Designing a nanobody against very short patch repair endonuclease

Target, very short patch repair endonuclease from Pseudomonadota: MADTLTPQERSERMRRIRGKNTKPEWLVRRMLHNAGYRYRLHRHSLPGKPDLVFPSRKIAVFVHGCFWHQHQGCKIAHIPKSRSGYWKQKFRRNVERDAANEAALENIGWRVIVVWECETADSESLLLRLTEELRLPSVS

Starting nanobody: QVQLQESGGGLVQAGGSLRLSCVASGRISDLDQHVWFRQAPGKERKFVAAIVGDLIAAAESVKGRFTISRDNAKNTVHLQMNSLKPEDTAVYYCHSRGKGYYYSYWGKGTQVTVSS

The two are predicted to dock like this:
């Protein structure tokens, strides 16, 4: 692999990645990995391409941004200041897509778990809830 | 732990009205996102309208004709459908999610048929 970036460009790029680019999906994956869970990142044959899957348990996990949910447990999203059509359009698209994917997964016997982005801020509470959910038997 | 049951569907002539209801039972104290979807034969399930906290959104095709509302005392979400058109024919599904909970719930659907 050839590295054509200057040292300064490489340092700047690394600083940007390290600083504020942590993704909620990666936090959830790391948390579950450190707790000893064996998951797969996705299976392209599953509706919606879940962020994580547990094939033996038939559990699919989606990590959702709080954008379209207006997270009721978060003070920031309780009353959005912006009423722009962009927000409502984004919300509508995500809700429709997620619901369709969840229905398709349930029709083939999978249980769907959704993790909110804002919940990753309290990793101890989130892990406890995820551990409990992963112990539950299949609904079908 | 939550069960959703839709009602109010049926056969109606174009231009008519129907009021759909979705009643929630079980552990329901934190349900705060409610969505109506519809599915025509052979088509994908499509968004109709949502109520999330104080936020209301509706698909462009139903704006001005359909109104979503909720009655927290009865744990019921309604879809008032006016000026119905044949293209509104579908099975209508209720979808709900709880605040801070990891799962969502679906009803079994209610058929709406609009004849010309």
């Amino acid at each position: 692999m050839a590295d054509t970036l200057t040292p300064q460009e490489r340092s700047e790029r690394m600083r940007r990645i390290r600083g504020k680019n942590t993704k909620p999906e990666w936090l959830v994956r790391r948390m579950l990995h450190n707790a000893g869970y064996r998951y797969r990142l996705h299976r392209h044959s599953l509706p919606g391409k879940p962020d994580l899957v547990f094939p033996s348990r038939k559990i699919a996990v989606f990590v959702h941004g709080c954008f379209w949910h207006q997270h009721q447990g978060c003070k920031i999203a309780h009353i959005p200041k912006s009423r722009s059509g962009y927000w409502k359009q984004k919300f509508r698209r995500n809700v429709e897509r997620d619901a369709a994917n969840e229905a398709a997964l349930e029709n083939i016997g999978w249980r769907v778990i959704v993790v909110w982005e804002c919940e990753t801020a309290d990793s101890e509470s989130l892990l406890l809830r995820l551990t409990e959910e992963l112990r539950l038997p299949s609904v079908s | 732990q939550v069960q959703l049951q839709e009602s109010g569907g049926g056969l109606v002539q174009a231009g008519g009205s129907l009021r759909l209801s979705c009643v929630a039972s079980g552990r329901i104290s934190d349900l705060d996102q409610h969505v109506w979807f519809r599915q025509a034969p052979g088509k994908e399930r499509k968004f109709v309208a949502a109520i999330v906290g104080d936020l209301i959104a509706a698909a462009e095709s139903v704006k001005g004709r359909f109104t979503i509302s909720r009655d927290n005392a009865k744990n019921t979400v309604h879809l008032q459908m006016n000026s119905l058109k044949p293209e509104d024919t579908a099975v209508y599904y209720c979808h709900s999610r709880g605040k801070g909970y990891y799962y969502s719930y679906w009803g079994k659907g209610t058929q709406v048929t609009v004849s010309s």

The target site spans helices (K88–E106, E119 and L126–E133), a strand (R111–W116) and a loop (Q70–I79). Numbering runs sequentially along each chain and follows no antibody scheme. All structures, and all verdicts on binding, come from computation rather than measurement. Each step makes replacements in the working design, the best nanobody so far.

1. What does Y101D do in CDR3? Predicted affinity falls, and the replacement is dropped. An aromatic ring gives way to a negative charge, but neither version is reliably placed on the target, so contacts cannot explain the result.

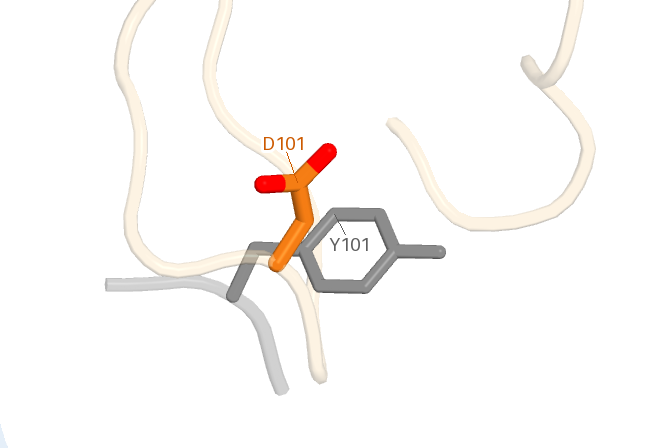
Y101D, with no target residue near enough to draw; close-ups show old side chains in gray, new ones in orange and target residues in blue. In every panel, a dashed line is a polar contact in that particular model; the text counts only contacts that most of the models share.

2. How does V35L fare in CDR1? It comes out behind in the prediction, so V35 stays. Leucine adds hydrophobic bulk, but with both binding modes uncertain, the cause is unclear.

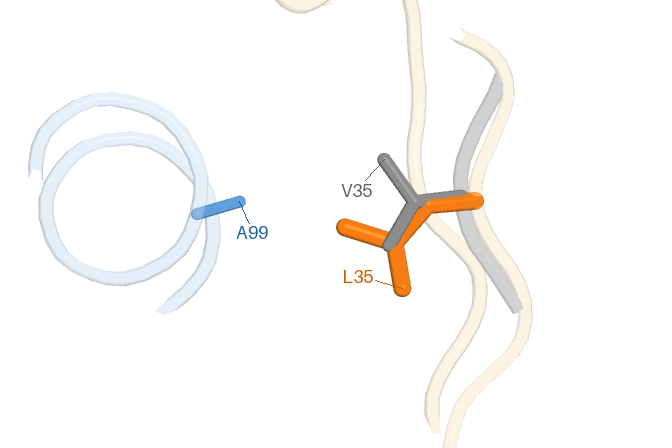
V35L near target A99, with the old binder laid onto the new pose.

3. What follows from L55P in CDR2? It is predicted to weaken binding and is discarded. Proline restricts the backbone, though there is still no dependable interface to interpret.

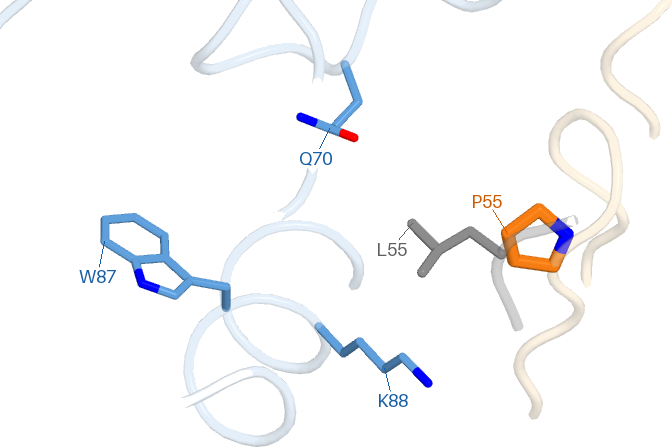
L55P with target Q70, W87 and K88.

4. What happens with Y101G+Y102F in CDR3? Predicted affinity rises, and both replacements enter the working design. A credible pose emerges: binder F102 lies against target I113, V115, L126, R129, L130 and E133, while binder G101 grazes target V114 and W116. Phenylalanine may suit this largely hydrophobic patch, and glycine may make room beside the strand, but neither replacement is tested alone.

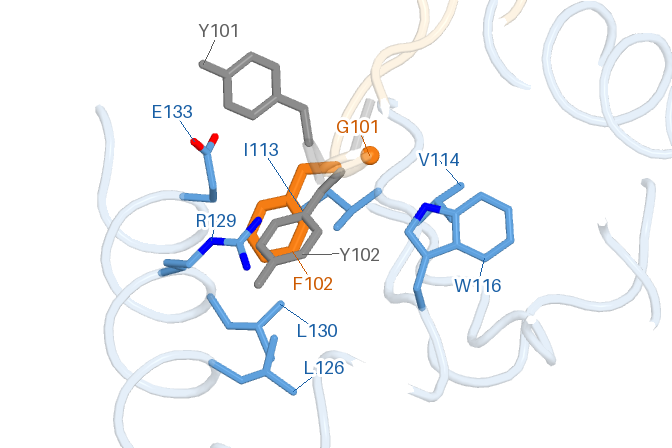
Y101G+Y102F with target I113, V114, W116, L126, R129, L130 and E133.

5. What is the effect of F102T? It is predicted to impair binding, so F102 remains. The ring's fit between the target's strand and helix gives way to an uncertain pose. Threonine is probably too small and polar to cover that patch.

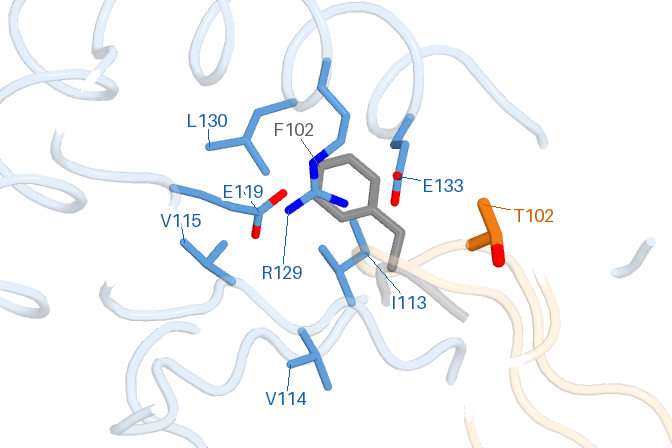
F102T with target I113, V114, V115, E119, R129, L130 and E133.

6. How does G53N play out in CDR2? Predicted affinity increases greatly, and N53 is carried forward. Glycine only brushes target Q72. Asparagine rests against it, hydrogen-bonds to it through side chain and backbone, and bonds to the backbone of target H71 and G73. Its amide plausibly anchors this loop. Elsewhere, binder V52 meets target Q70 and binder R97 gains a salt bridge to target E106, while binder D32, H95 and K99 lose contacts.

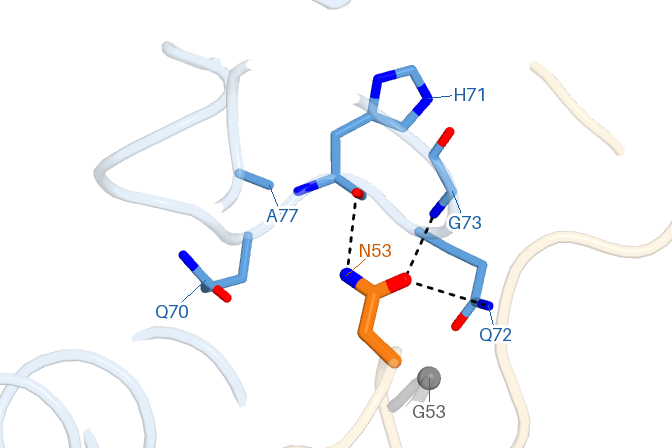
G53N with target Q70, H71, Q72, G73 and A77.

7. What does I56P do in CDR2? It comes out far behind in the prediction and is dropped. The backbone hydrogen bond from binder I56 to target R92 dwindles to a faint contact, possibly because proline has no amide hydrogen and constrains the chain. Other contacts shift too, with binder N53 losing its bond to the target H71 backbone.

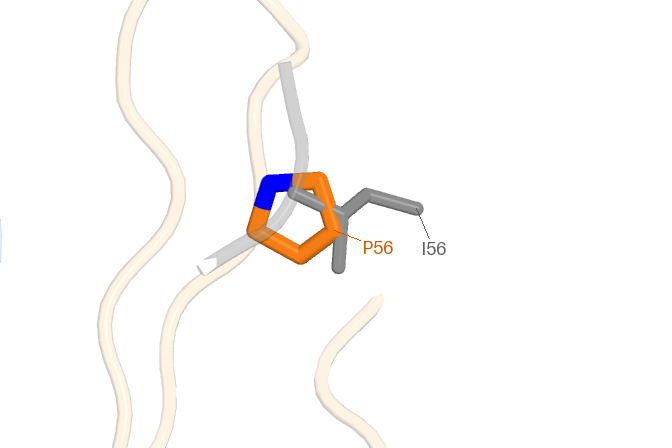
I56P, with no target residue near enough to draw.

8. What about A59N+G101F, in CDR2 and CDR3? Predicted affinity decreases, and neither is kept. Binder position 59 skims target E96 either way, while F101 turns glycine's marginal contact into packing against target I113, V115, E119, L126 and R129. However, binder N53 loses a hydrogen bond to target Q72 and binder R97 its salt bridge to target E106, which may outweigh the new packing.

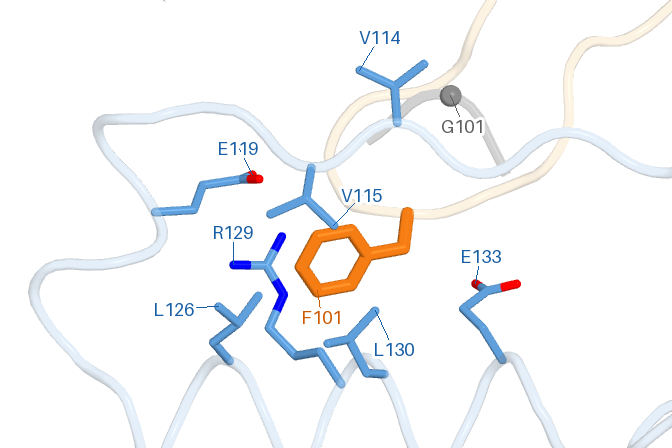
G101F with target V114, V115, E119, L126, R129, L130 and E133, with the old binder laid onto the new pose.

9. How does A59N fare alone? Predicted affinity falls sharply, so A59 stays. Contact with target E96 remains slight and does not explain this, though binder N53 loses hydrogen bonds to target Q72 and binder R97 its bridge to target E106. The comparison suggests that G101F softens the cost of A59N in step 8.

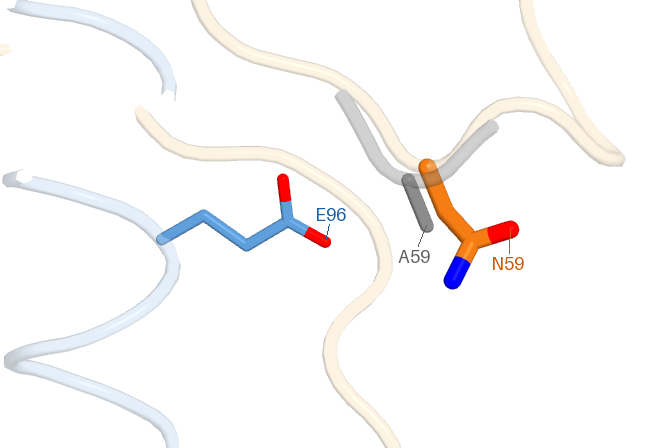
A59N with target E96.

10. What comes of D32S in CDR1? Predicted affinity is about unchanged, and D32 is retained. Aspartate lightly contacts target H71, Q72 and W116, and serine only Q72, so the position seems peripheral here. Binder F102 gains a backbone hydrogen bond to target R111, while binder N53 loses a bond to target Q72.

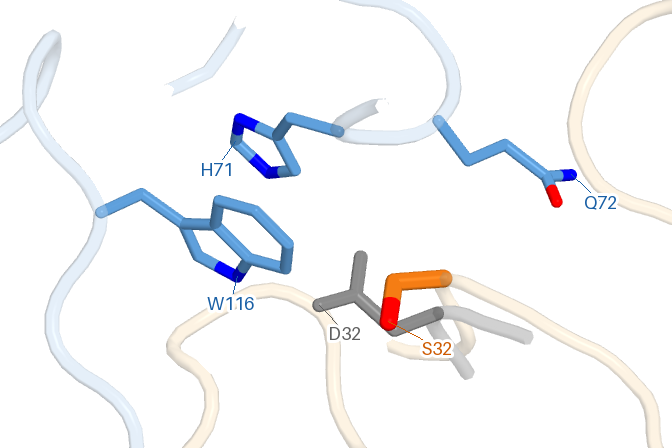
D32S with target H71, Q72 and W116.

11. What does R97Q do in CDR3? It is predicted to weaken binding severely and is rejected. Arginine forms salt bridges with target E102 and E106, whereas the glutamine variant cannot be placed reliably. This acidic helix face appears to favor a long, positively charged side chain.

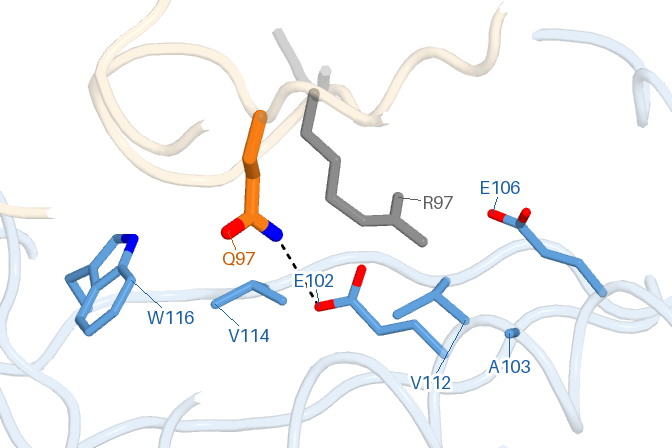
R97Q with target E102, A103, E106, V112, V114 and W116.

12. What is the effect of S104A in CDR3? It comes out roughly level in the prediction, so S104 stays. Alanine gives up serine's hydrogen bond to target E106, but binder H95 bonds to that glutamate instead, perhaps compensating. Binder N53 also loses a bond to target Q72.

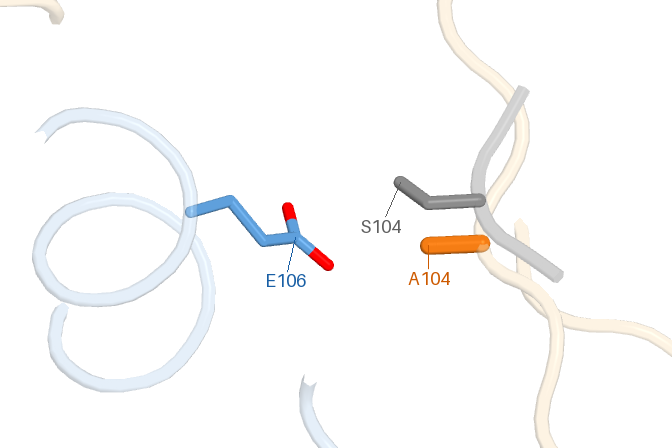
S104A with target E106.

13. What happens with N53D+R97G? Predicted affinity decreases steeply, and both are discarded. No trustworthy pose remains. Glycine removes the charge facing target E102 and E106, and aspartate lacks the amide donor that asparagine offers the target's H71–G73 loop. Either loss could contribute.

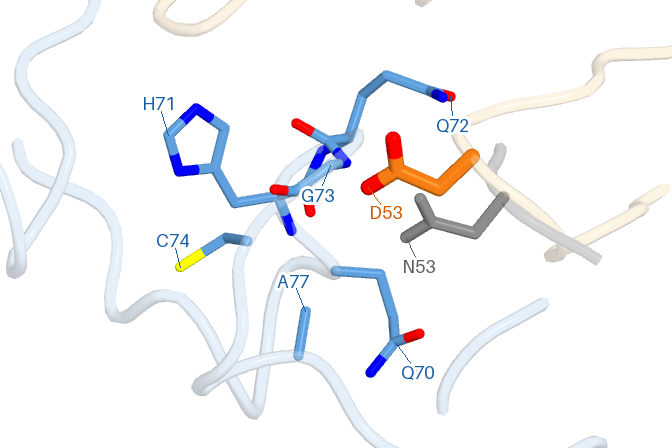
N53D with target Q70, H71, Q72, G73, C74 and A77, with the variant laid onto the earlier design's pose.

14. How does G100Y fare in CDR3? It is predicted to impair binding greatly, so glycine stays. Tyrosine reaches target E119, but glycine's backbone pairing with target V114 disappears, as does a hydrogen bond from binder N53 to target Q72. Despite contacts gained elsewhere, the bulky ring may disturb the loop's fit along the strand.

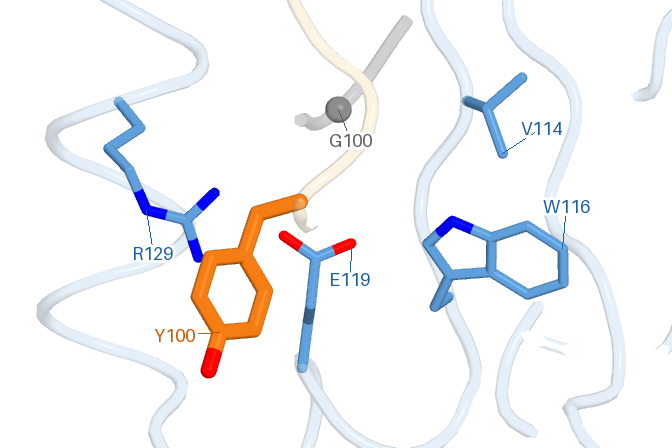
G100Y with target V114, W116, E119 and R129.

15. What follows from R97P? It comes out far behind in the prediction and is dropped. The salt bridges to target E102 and E106 shrink to a glancing contact with E102. As with glutamine and glycine here, lost charge is a likely cause, and proline may also distort the backbone.

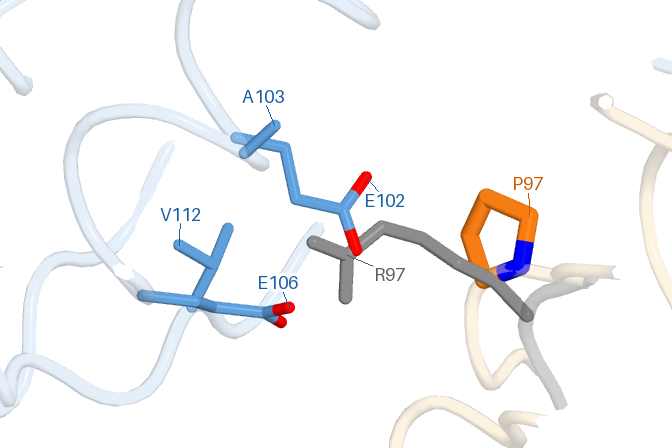
R97P with target E102, A103, E106 and V112.

16. What about I51V+F102Y, in CDR2 and CDR3? Predicted affinity falls a long way, and neither is kept. Binder position 51 loses only a faint contact with target Q72. In the working design, F102 nestles against target R111, I113, E133 and L136 and pairs backbones with target V112, whereas Y102 merely grazes target R129 and E133. Binder R97 also loses its bridge to target E106. A hydroxyl may be awkward to bury here, but this step does not separate the replacements.

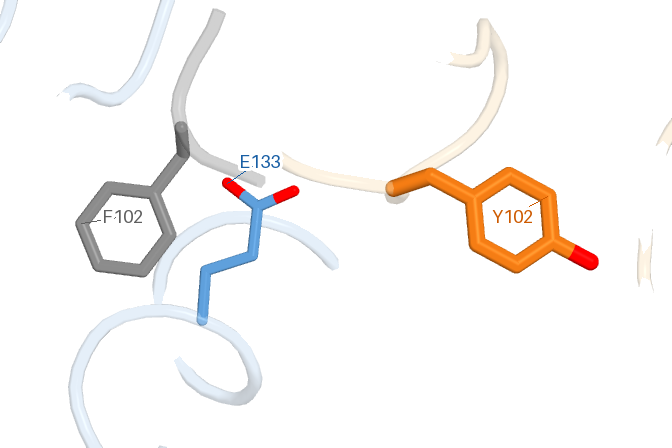
F102Y with target E133, with the old binder laid onto the new pose.

17. What does Q33R do in CDR1? It is predicted to strengthen binding and joins the working design. Glutamine makes no consistent target contact, while arginine lies against target A99 and forms a salt bridge with target E102. Added reach and positive charge probably suit this acidic helix. Binder D32 and K99 also gain hydrogen bonds to target Q72 and H71 respectively, although binder V52 leaves target V95 and binder N53 loses a bond to target Q72.

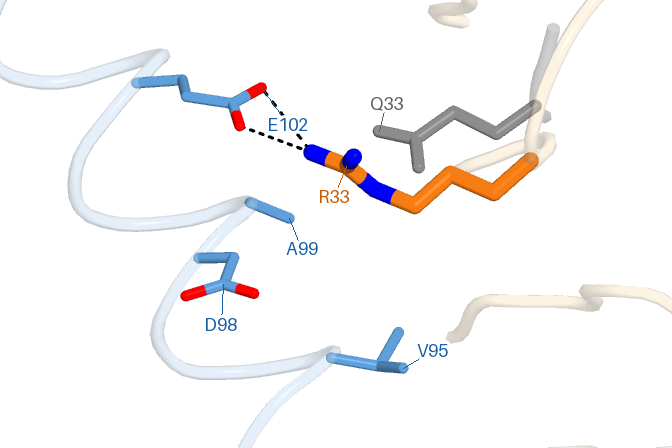
Q33R with target V95, D98, A99 and E102.

18. What comes of K99L+Y103R in CDR3? Predicted affinity holds about steady, and the working design is unchanged. Binder L99 preserves the backbone hydrogen bond to target H71 and adds contact with target Q72. Binder R103 trades tyrosine's packing and hydrogen bond with target E133 for a salt bridge. Binder F102 gains contact with target V114 but loses its bond to target R111. These exchanges appear to balance.

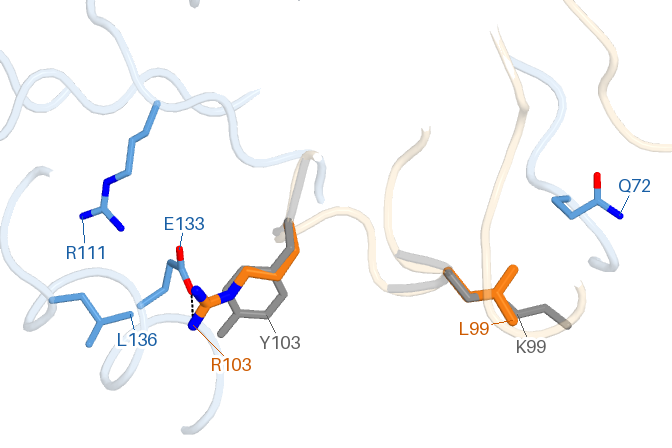
K99L+Y103R with target Q72, R111, E133 and L136.

The best design overall carries Q33R+G53N+Y101G+Y102F, has a confidently modelled interface and comes out far ahead of the start in the prediction: QVQLQESGGGLVQAGGSLRLSCVASGRISDLDRHVWFRQAPGKERKFVAAIVNDLIAAAESVKGRFTISRDNAKNTVHLQMNSLKPEDTAVYYCHSRGKGGFYSYWGKGTQVTVSS

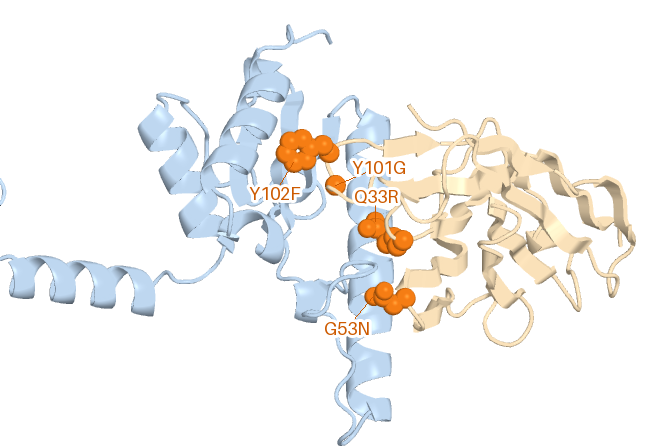
The final complex, with the target pale blue, the binder pale orange and side chains that differ from the start as orange spheres.

What does this target want from a binder? The predictions favor arginine at binder positions 33 and 97, facing the acidic helix that carries target E102 and E106. They favor asparagine at 53 for hydrogen bonding to the target's H71–G73 loop, and phenylalanine at 102 against target I113, V115 and L130, alongside glycines at 100 and 101 that bring the backbone near the strand. Binder V35, F37, F47, L55 and W106 add hydrophobic contact along the target's K88–E106 stretch.

Binder positions 32, 99, 103 and 104 tolerate the replacements tried. The predictions argue against removing the charge at 97, adding bulk at 100, placing a more polar residue at 102, or introducing proline at 55, 56 or 97. They also disfavor V35L and A59N, for reasons the local contacts leave open.